# Fitting a minibinder to a TauD/TfdA family dioxygenase

A binder at this site on a TauD/TfdA family dioxygenase faced a problem of mixed chemistry. Nonpolar and aromatic side chains, which favor being covered, lay among charged and polar groups, which need new partners when they lose contact with water. A 93-residue minibinder had to accommodate both kinds with the side chains on its strands.

Target sequence: MLKVLEPLIAAALETGWATGFGSISDVRIEAMRLGLTEVANRHGNPTMTTLRPVSPKEANPNSLSAQYGRDAQPLHTDGAHLKDPPDLVVLACDDVNLTPTRLWVRKEGRVRYSAPQHVCHGVFLVQNGKESFYSTAYTKGRYRYDPGCMTPCDARSRETVKFFSDAMGRSAEHFWDVAGKLLVIDNRQALHARASASDDPQRTLHRISFHLKGEGK

Starting binder sequence: GATMKNDFIEVPLWVVKHKLNGILIFVVSIELIEDDKKLGIATDVNEDVLVAKTPKEILKKSKKWLEDNKVPKKDIKEVIKLVKEELKEVLAQ

Structure prediction before any mutation:
């Protein structure tokens, strides 16, 4: 019986992210047994994605790859364009690669506010075609932030863009330096970014995202 | 449901005027915070981002949201006054 994912989820929920070992196929099997729901990034797409560095022209419009190509990406949460973004993001490598993943969590401040006022109240337009909507970058106990699809509408949201840009300098690096590594990210409290992949064109990661049980579904 | 007798309700809010595809949109980012001064803890009870095409509509949506969240009538009156003041400022821009 596979029990790799469950302890990593517990650790990620506590501290923002956690590292372990295992295959993406084993993650899917264990997640199904735990009652987690897989989340597709786009309607009609598979829920498991293989990530490779792509040029801007190859990327989906309104994606970070459309804006950044193979260059370093800014801090973001996955699925920001979705009304109900995934709670967990799992990344896995089969083989090592040279491009780290950066990870950022905010240190706990006051109990009342887990995010600064400008992050809580700055208004963004979240672009998703006909399903576009307005949101703040922190709402309902979670972050939502992706500069590839979120356009600031006011002074507070422009401050929010600077806040996350500055946070990159305080992010941790996760190295894909051992085959079979897993990274489990609490997509609600942690932001992540891919470093520049310009010198790593063969980089491959597998990604699968989940909703946790019983959370507003 | 328990009745909270010593709670102080704070309602932080931010009003935005935004032009989308040639259409003027009014947006209110609003939180409802319960402040228990005896415990020294503030709790985020609810929050939302409200959108409308006119100042009159955004005021109606704000009032309804506060009513749906069981905010006392006197506090609703004060919050709506603040939204009106913020609307005046963004309309002057």
């Amino acid at each position: 019986m596979l029990k790799v994912l469950e302890p990593l989820i517990a650790a990620a929920l506590e501290t923002g992210w956690a590292t372990g070992f295992g295959s993406i196929s084993d993650v899917r099997i264990e997640a199904m047994r735990l009652g987690l729901t897989e989340v597709a990034n786009r309607h009609g797409n598979p829920t498991m994605t293989t990530l490779r560095p792509v040029s801007p022209k190859e990327a989906n419009p309104n994606s970070l790859s459309a804006q950044y190509g193979r260059d370093a990406q800014p801090l973001h949460t996955d699925g920001a364009h979705l009304k109900d973004p995934p709670d967990l993001v799992v990344l896995a490598c089969d083989d090592v690669n040279l491009t780290p993943t950066r990870l950022w969590v905010r240190k706990e401040g006051r109990v009342r506010y887990s995010a600064p006022q400008h992050v809580c109240h700055g208004v963004f337009l979240v672009q998703n075609g006909k399903e576009s909507f307005y949101s703040t970058a922190y709402t309902k106990g979670r972050y939502r932030y992706d500069p590839g699809c979120m356009t600031p509408c006011d002074a507070r949201s422009r401050e929010t863009v600077k806040f996350f840009s500055d946070a990159m300098g305080r992010s941790a690096e996760h190295f894909w330096d051992v085959a079979g590594k897993l990274l489990v990210i609490d997509n609600r409290q942690a932001l992540h970014a891919r470093a520049s992949a310009s010198d790593d064109p063969q980089r491959t990661l597998h990604r699968i995202s989940f909703h946790l049980k019983g959370e507003g579904k | 449901g328990a009745t909270m007798k010593n709670d102080f309700i704070e309602v932080p809010l931010w009003v935005v005027k935004h032009k989308l595809n040639g259409i003027l949109i009014f947006v209110v980012s609003i939180e409802l915070i319960e402040d228990d001064k005896k415990l020294g803890i503030a709790t985020d009870v609810n929050e939302d981002v409200l959108v409308a095409k006119t100042p009159k509509e955004i005021l109606k949506k704000s009032k309804k949201w506060l009513e749906d969240n069981k905010v006392p009538k006197k506090d609703i009156k004060e919050v709506i006054k603040l939204v009106k003041e913020e609307l005046k400022e963004v309309l002057a821009q």

All structures and binding effects described here were predicted by computer, not measured in a laboratory.

In the starting model, the binder's Val16, His18, Ile25, Val27, Val49 and Val51 covered the area around the target's Val123 and Tyr134. The binder's Trp14, Ser29 and Glu31 met His121 on a target helix, while its Glu10 and Glu47 reached target loops at Arg112 and Thr139, respectively. Each mutant carried one or more swaps in the binder and was compared with the reference, meaning the best design up to that point. The starting design was the first reference.

Mutant 1. With H18Y, I33R and A42S, on strands 2, 3 and 4, the binder ranked far worse. His18 had hydrogen-bonded to the target's Tyr134, while Ile33 and Ala42 had rested against its Arg112. The mutant could not be placed reliably on the target. Crowding at position 18 and repulsion between two arginines were both plausible causes.

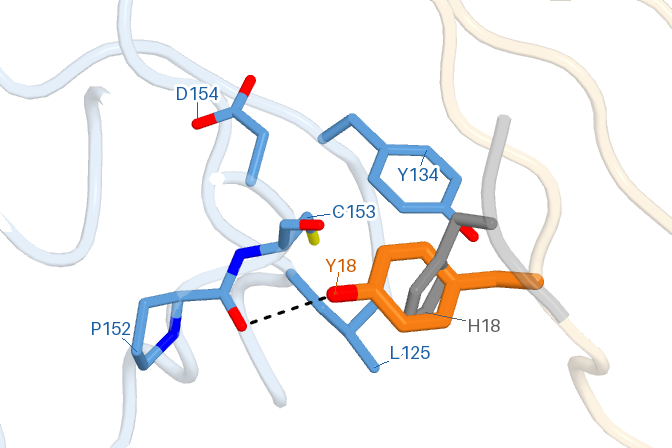
The H18Y swap beside the target's Leu125, Tyr134 and Cys153, with the old side chain in gray, the new one in orange and target residues in blue. Throughout, dashed lines are the polar contacts of just the one model drawn; the text follows the consensus of the predictions, so the two can differ.

Mutant 2. Combining E10I, V27A and A42E lowered predicted affinity. Isoleucine could not keep Glu10's salt bridge from strand 2 to the target's Arg112. On strand 3, alanine lost Val27's packing against the target's Val123 and Tyr134. The new Glu42 only grazed the target's Tyr113, which also lost contact with the binder's Ile33.

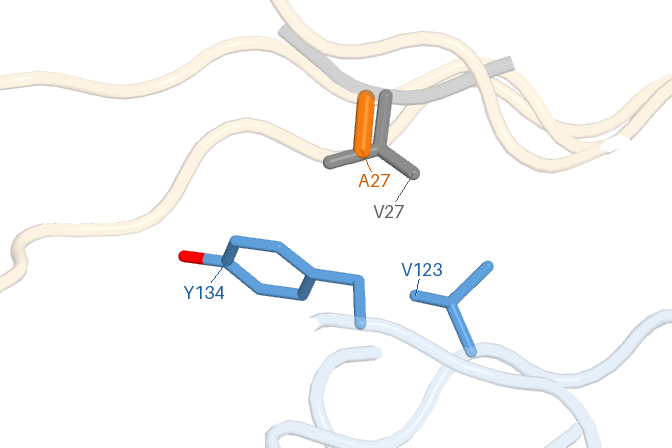
V27A with the target's Val123 and Tyr134.

Mutant 3. L20K and I33L together ranked much lower. Leu20, on strand 2, had only brushed the target's Leu125 and Tyr134, whereas Ile33 had packed against its Arg112 and Tyr113. One swap added charge and the other moved a side-chain branch, but with no dependable model of the complex, their effects stayed unexplained.

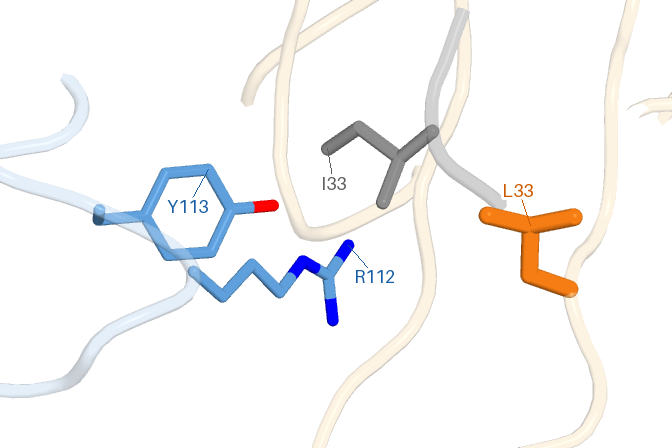
I33L laid onto the reference pose, with the target's Arg112 and Tyr113.

Mutant 4. V51M, alone on strand 4, was expected to hurt badly. Val51 had sat against the target's Tyr134, and no convincing bound arrangement emerged after the swap. Methionine is also nonpolar, so the trouble was probably shape: a long, flexible chain replaced a compact, branched one well suited to a strand.

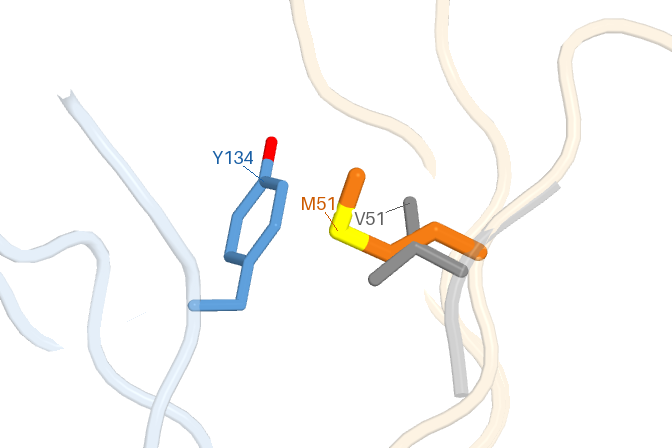
V51M next to the target's Tyr134.

Mutant 5. After W14Y, H18Y and I33V, predicted affinity fell sharply. Trp14, on strand 2, had lain against the target's His121 and Arg156 and hydrogen-bonded to its Asp154. The new contacts were too uncertain to read. H18Y had now appeared in two poor mutants, though both also altered Ile33.

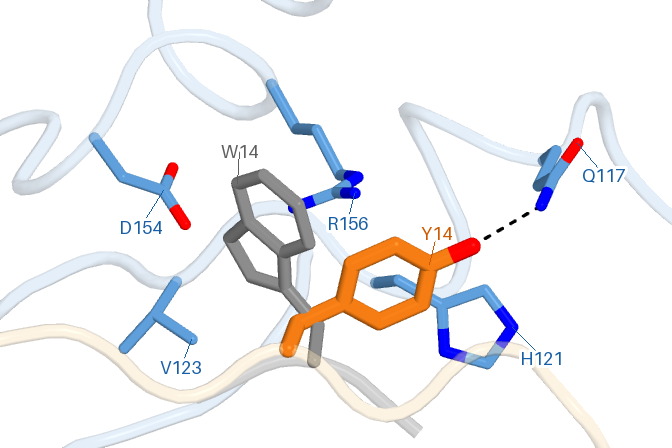
W14Y among the target's His121, Asp154 and Arg156.

Mutant 6. Three strand 4 swaps, A42S, E47N and V51P, ranked far below the reference. Glu47 had hydrogen-bonded to the target's Thr139 and the backbone of its Lys140, and asparagine removed the negative charge there. Proline lacks a backbone NH and may have distorted the strand beside the target's Tyr134, although no reliable pose was available to check this.

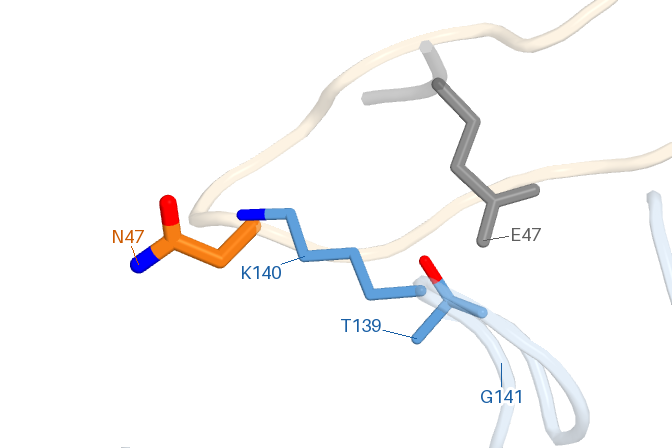
E47N overlaid on the reference pose, with the target's Thr139, Lys140 and Gly141.

Mutant 7. Pairing E31K with E47F brought a large drop in predicted affinity. Glu31, on strand 3, had hydrogen-bonded to the target's His121, as Glu47 had to its Thr139. Neither new side chain can accept hydrogen bonds as glutamate does, which may be why the binder found no well-defined position.

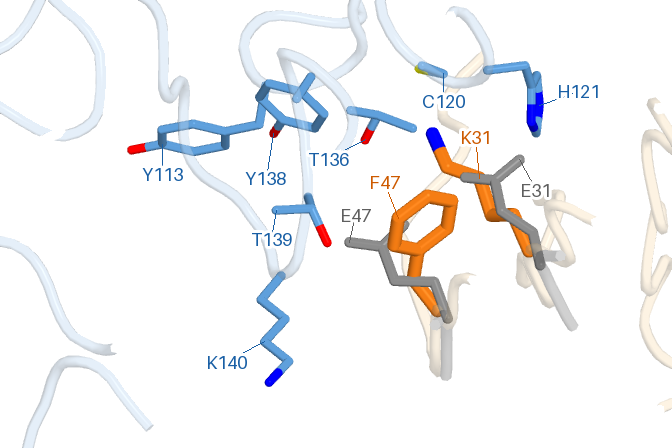
E31K and E47F with the target's His121, Thr139 and Lys140.

Mutant 8. The E10Q and I33T mutant ranked far worse. Glutamine removed the charge that had paired with the target's Arg112, and threonine offered less nonpolar surface to that arginine and the neighboring Tyr113. Both could have loosened the hold on the same loop, but the modelled complex was too doubtful to tell.

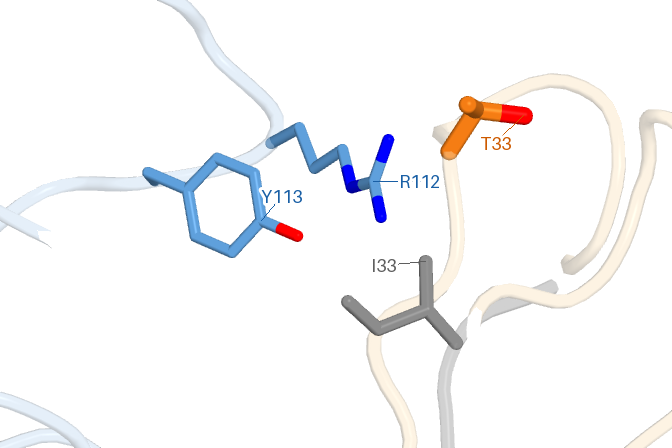
I33T placed on the reference pose beside the target's Arg112 and Tyr113.

Mutant 9. E10L, H18W and A42Y were together expected to hurt greatly. Leucine could form no salt bridge with the target's Arg112, and larger rings arrived at positions that had faced that arginine and the target's Tyr134. Lost charge pairing or crowding could have been responsible, though no trustworthy pose emerged.

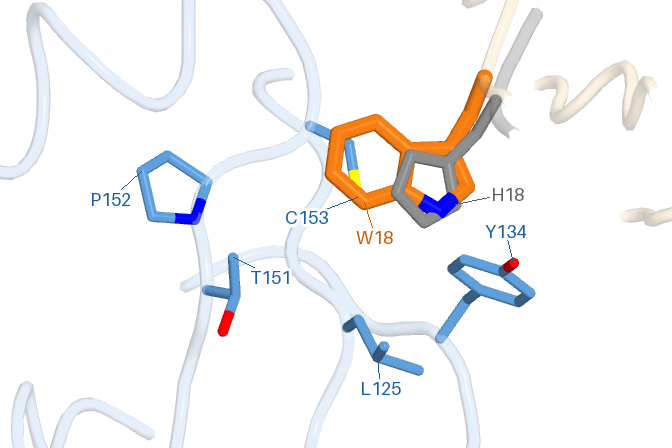
H18W near the target's Leu125, Tyr134 and Cys153.

Mutant 10. W14D, H18A and L20R, all on strand 2, left the ranking about level. Asp14 put a negative charge near the target's Asp154, while Ala18 and Arg20 only skimmed its Tyr134. The binder also lost Ser29's hydrogen bond to the target's His121 and Val51's packing on its Tyr134. Perhaps in compensation, the binder's Glu10 gained a hydrogen bond to the target's Tyr113, and its Pro12 settled against His121. The rings at positions 14 and 18 appeared dispensable.

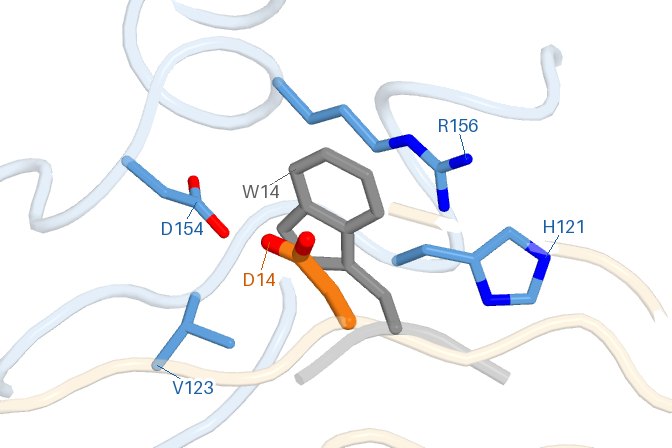
W14D with the target's His121, Val123, Asp154 and Arg156.

Mutant 11. The single swap V16K ranked much lower. From strand 2, Val16 had packed against the target's Val123 and Asp154. Lysine might seem a natural partner for that aspartate, yet the mutant had no credible placement. A likely reason was that a long, charged chain suited this partly nonpolar spot poorly.

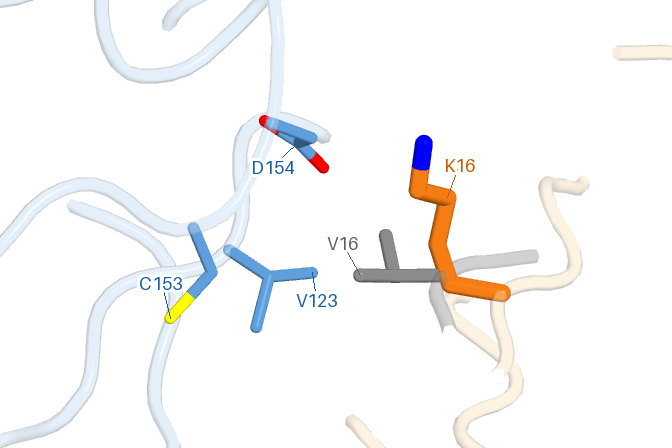
V16K beside the target's Val123, Cys153 and Asp154.

Mutant 12. With V49I on strand 4, predicted affinity rose sharply, and this mutant became the reference. Val49 had touched the target's Tyr134 and Ser135. Ile49 kept the tyrosine contact, while the binder's His18 and Leu20 gained packing against the target's Leu125. Isoleucine adds one carbon while preserving valine's branching, which may have seated the strands more snugly. The contacts at position 49 alone did not explain so large a gain.

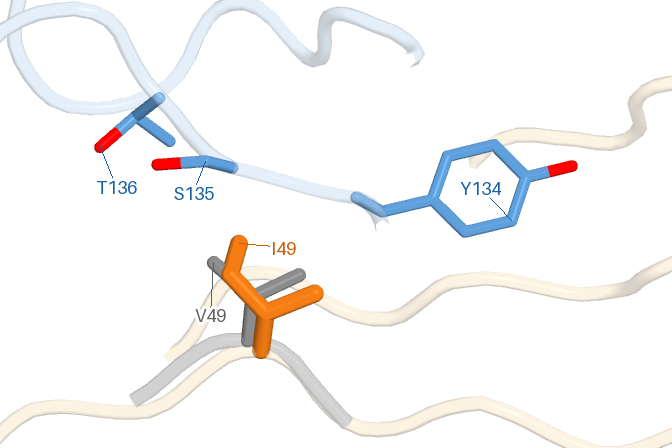
V49I with the target's Tyr134, Ser135 and Thr136.

Mutant 13. Adding W14N, H18S and A42K gave a design that ranked better, and all three were carried forward. Asn14 gave up tryptophan's contact with the target's Arg156 but hydrogen-bonded to its Asp154 and the backbone of its His121. Ser18 kept the hydrogen bond to the target's Tyr134 with less bulk. Lys42 touched the target's Arg112 despite their like charges, where Ala42 had lacked a steady contact in the previous reference. The small polar residues plausibly drove the gain, though neither was tested alone.

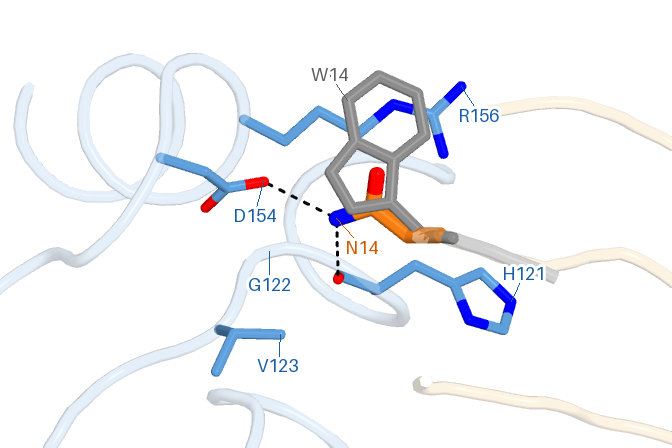
W14N among the target's His121, Gly122, Asp154 and Arg156.

Mutant 14. K42A with E47D ranked higher and took over as the reference. Restoring alanine kept the packing against the target's Arg112 without the adjacent positive charge. The shorter Asp47 retained hydrogen bonds to the target's Thr139 and Lys140 and added one from its own backbone to that lysine. The binder's Asn46 also bonded to the lysine, and its Ser29 to the backbone of the target's Cys120. Less repulsion, a closer fit to the loop, or both could have helped.

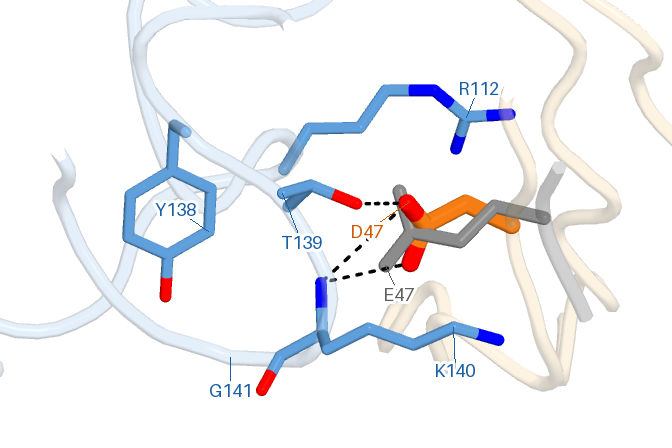
E47D with the target's Tyr138, Thr139, Lys140 and Gly141.

Mutant 15. E10W and V27Y sent predicted affinity steeply down. Trp10 made no lasting contact, forfeiting glutamate's links to the target's Arg112 and Tyr113. Tyr27 left valine's place against the target's Val123 and Tyr134 and reached its Cys120, His121 and Thr136 instead. The whole binder shifted, perhaps because the ring was too large for the original space.

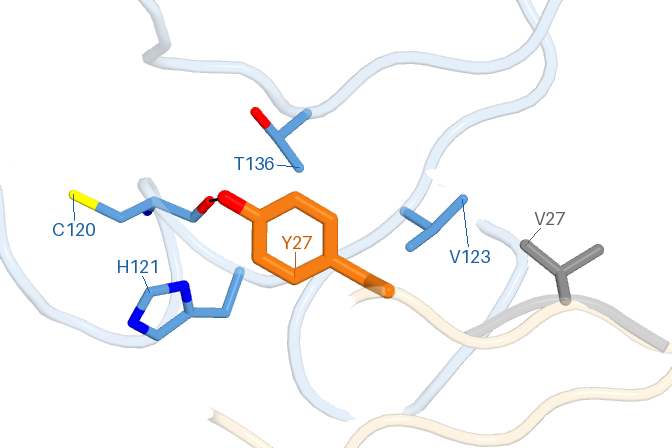
V27Y with the old binder laid onto the new pose, beside the target's Cys120, His121, Val123 and Thr136.

Mutant 16. N14Y plus I41D ranked worse. Tyr14 lay against the target's His121 and Arg156 but lacked asparagine's hydrogen bonds. The binder moved, and its Glu10 lost the salt bridge to the target's Arg112. Position 41, on strand 4, had no consistent contact before or after, making N14Y the likelier cause without clearing I41D.

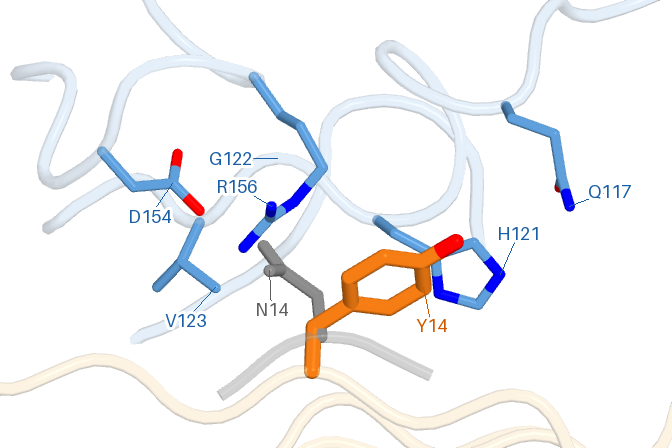
N14Y near the target's His121, Asp154 and Arg156.

Mutant 17. I41H by itself made essentially no difference to the ranking and was not kept. Neither isoleucine nor histidine engaged the target steadily, so the change in chemistry probably had little to act on.

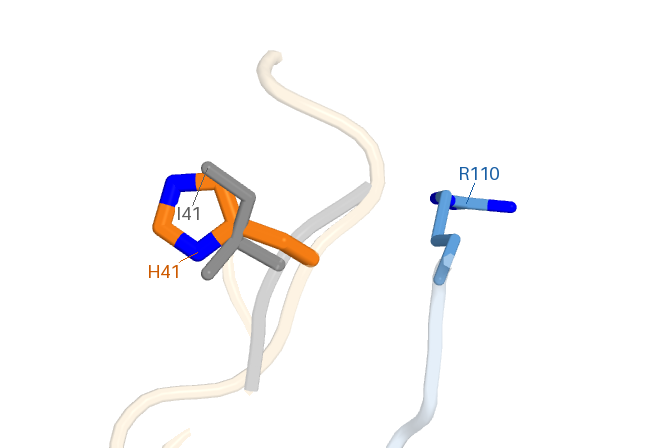
I41H with the target's Arg110.

Mutant 18. K5I and S18G roughly tied with the reference, which stayed in place. On strand 1, Ile5 removed a positive charge near the target's Arg112. Gly18 lost serine's hydrogen bond to the target's Tyr134, but the backbone of the binder's Lys19 formed one instead. The binder's Leu20 moved its packing from the target's Leu125 to that tyrosine, while Val51 lost touch with the ring. These gains and losses may have cancelled.

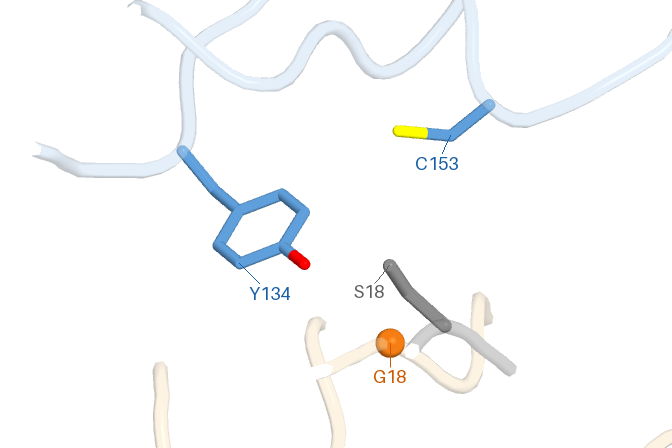
S18G beside the target's Tyr134 and Cys153.

The best design overall was mutant 14, which differed from the start by W14N, H18S, E47D and V49I. It ranked far better than the starting binder, and its interface was predicted with confidence.

Final binder sequence: GATMKNDFIEVPLNVVKSKLNGILIFVVSIELIEDDKKLGIATDVNDDILVAKTPKEILKKSKKWLEDNKVPKKDIKEVIKLVKEELKEVLAQ

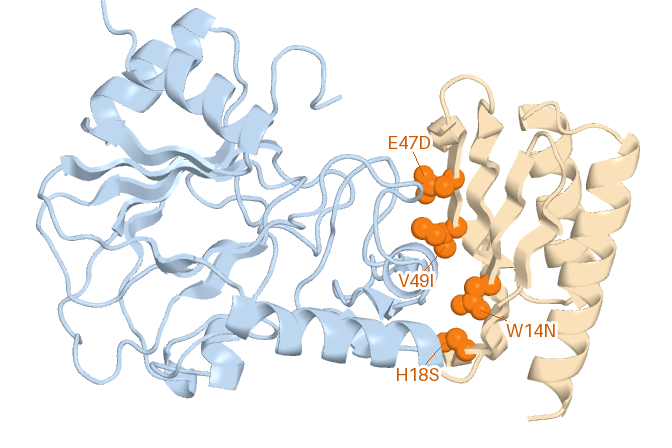
The whole final complex, with the target in pale blue, the binder in pale orange and side chains that differ from the start as orange spheres.

The predictions favored a core of compact nonpolar side chains over the target's Val123 and Tyr134, supplied by the binder's Val16, Ile25, Val27, Ile49 and Val51. Single swaps gave the clearest evidence here: isoleucine was strongly preferred to valine at 49, while lysine at 16 and methionine at 51 were strongly disfavored. Mutants that shrank or enlarged Val27 also ranked lower, though they carried other swaps.

Around that core, the models favored polar side chains matched to nearby partners. The binder's Asn14, Ser29 and Glu31 gathered around the target's His121, the binder's Ser18 met the target's Tyr134, and the binder's Asp47 held the target loop at Thr139 and Lys140. Facing the target's Arg112 and Tyr113, the preferred binder residues were Glu10, Ile33 and Ala42, whereas positions 5 and 41 seemed more forgiving. On the less certain evidence of combined swaps, the predictions argued against removing the negative charge at 10, 31 or 47, replacing Ile33, or introducing tyrosine at 14, a large ring at 18 or proline at 51.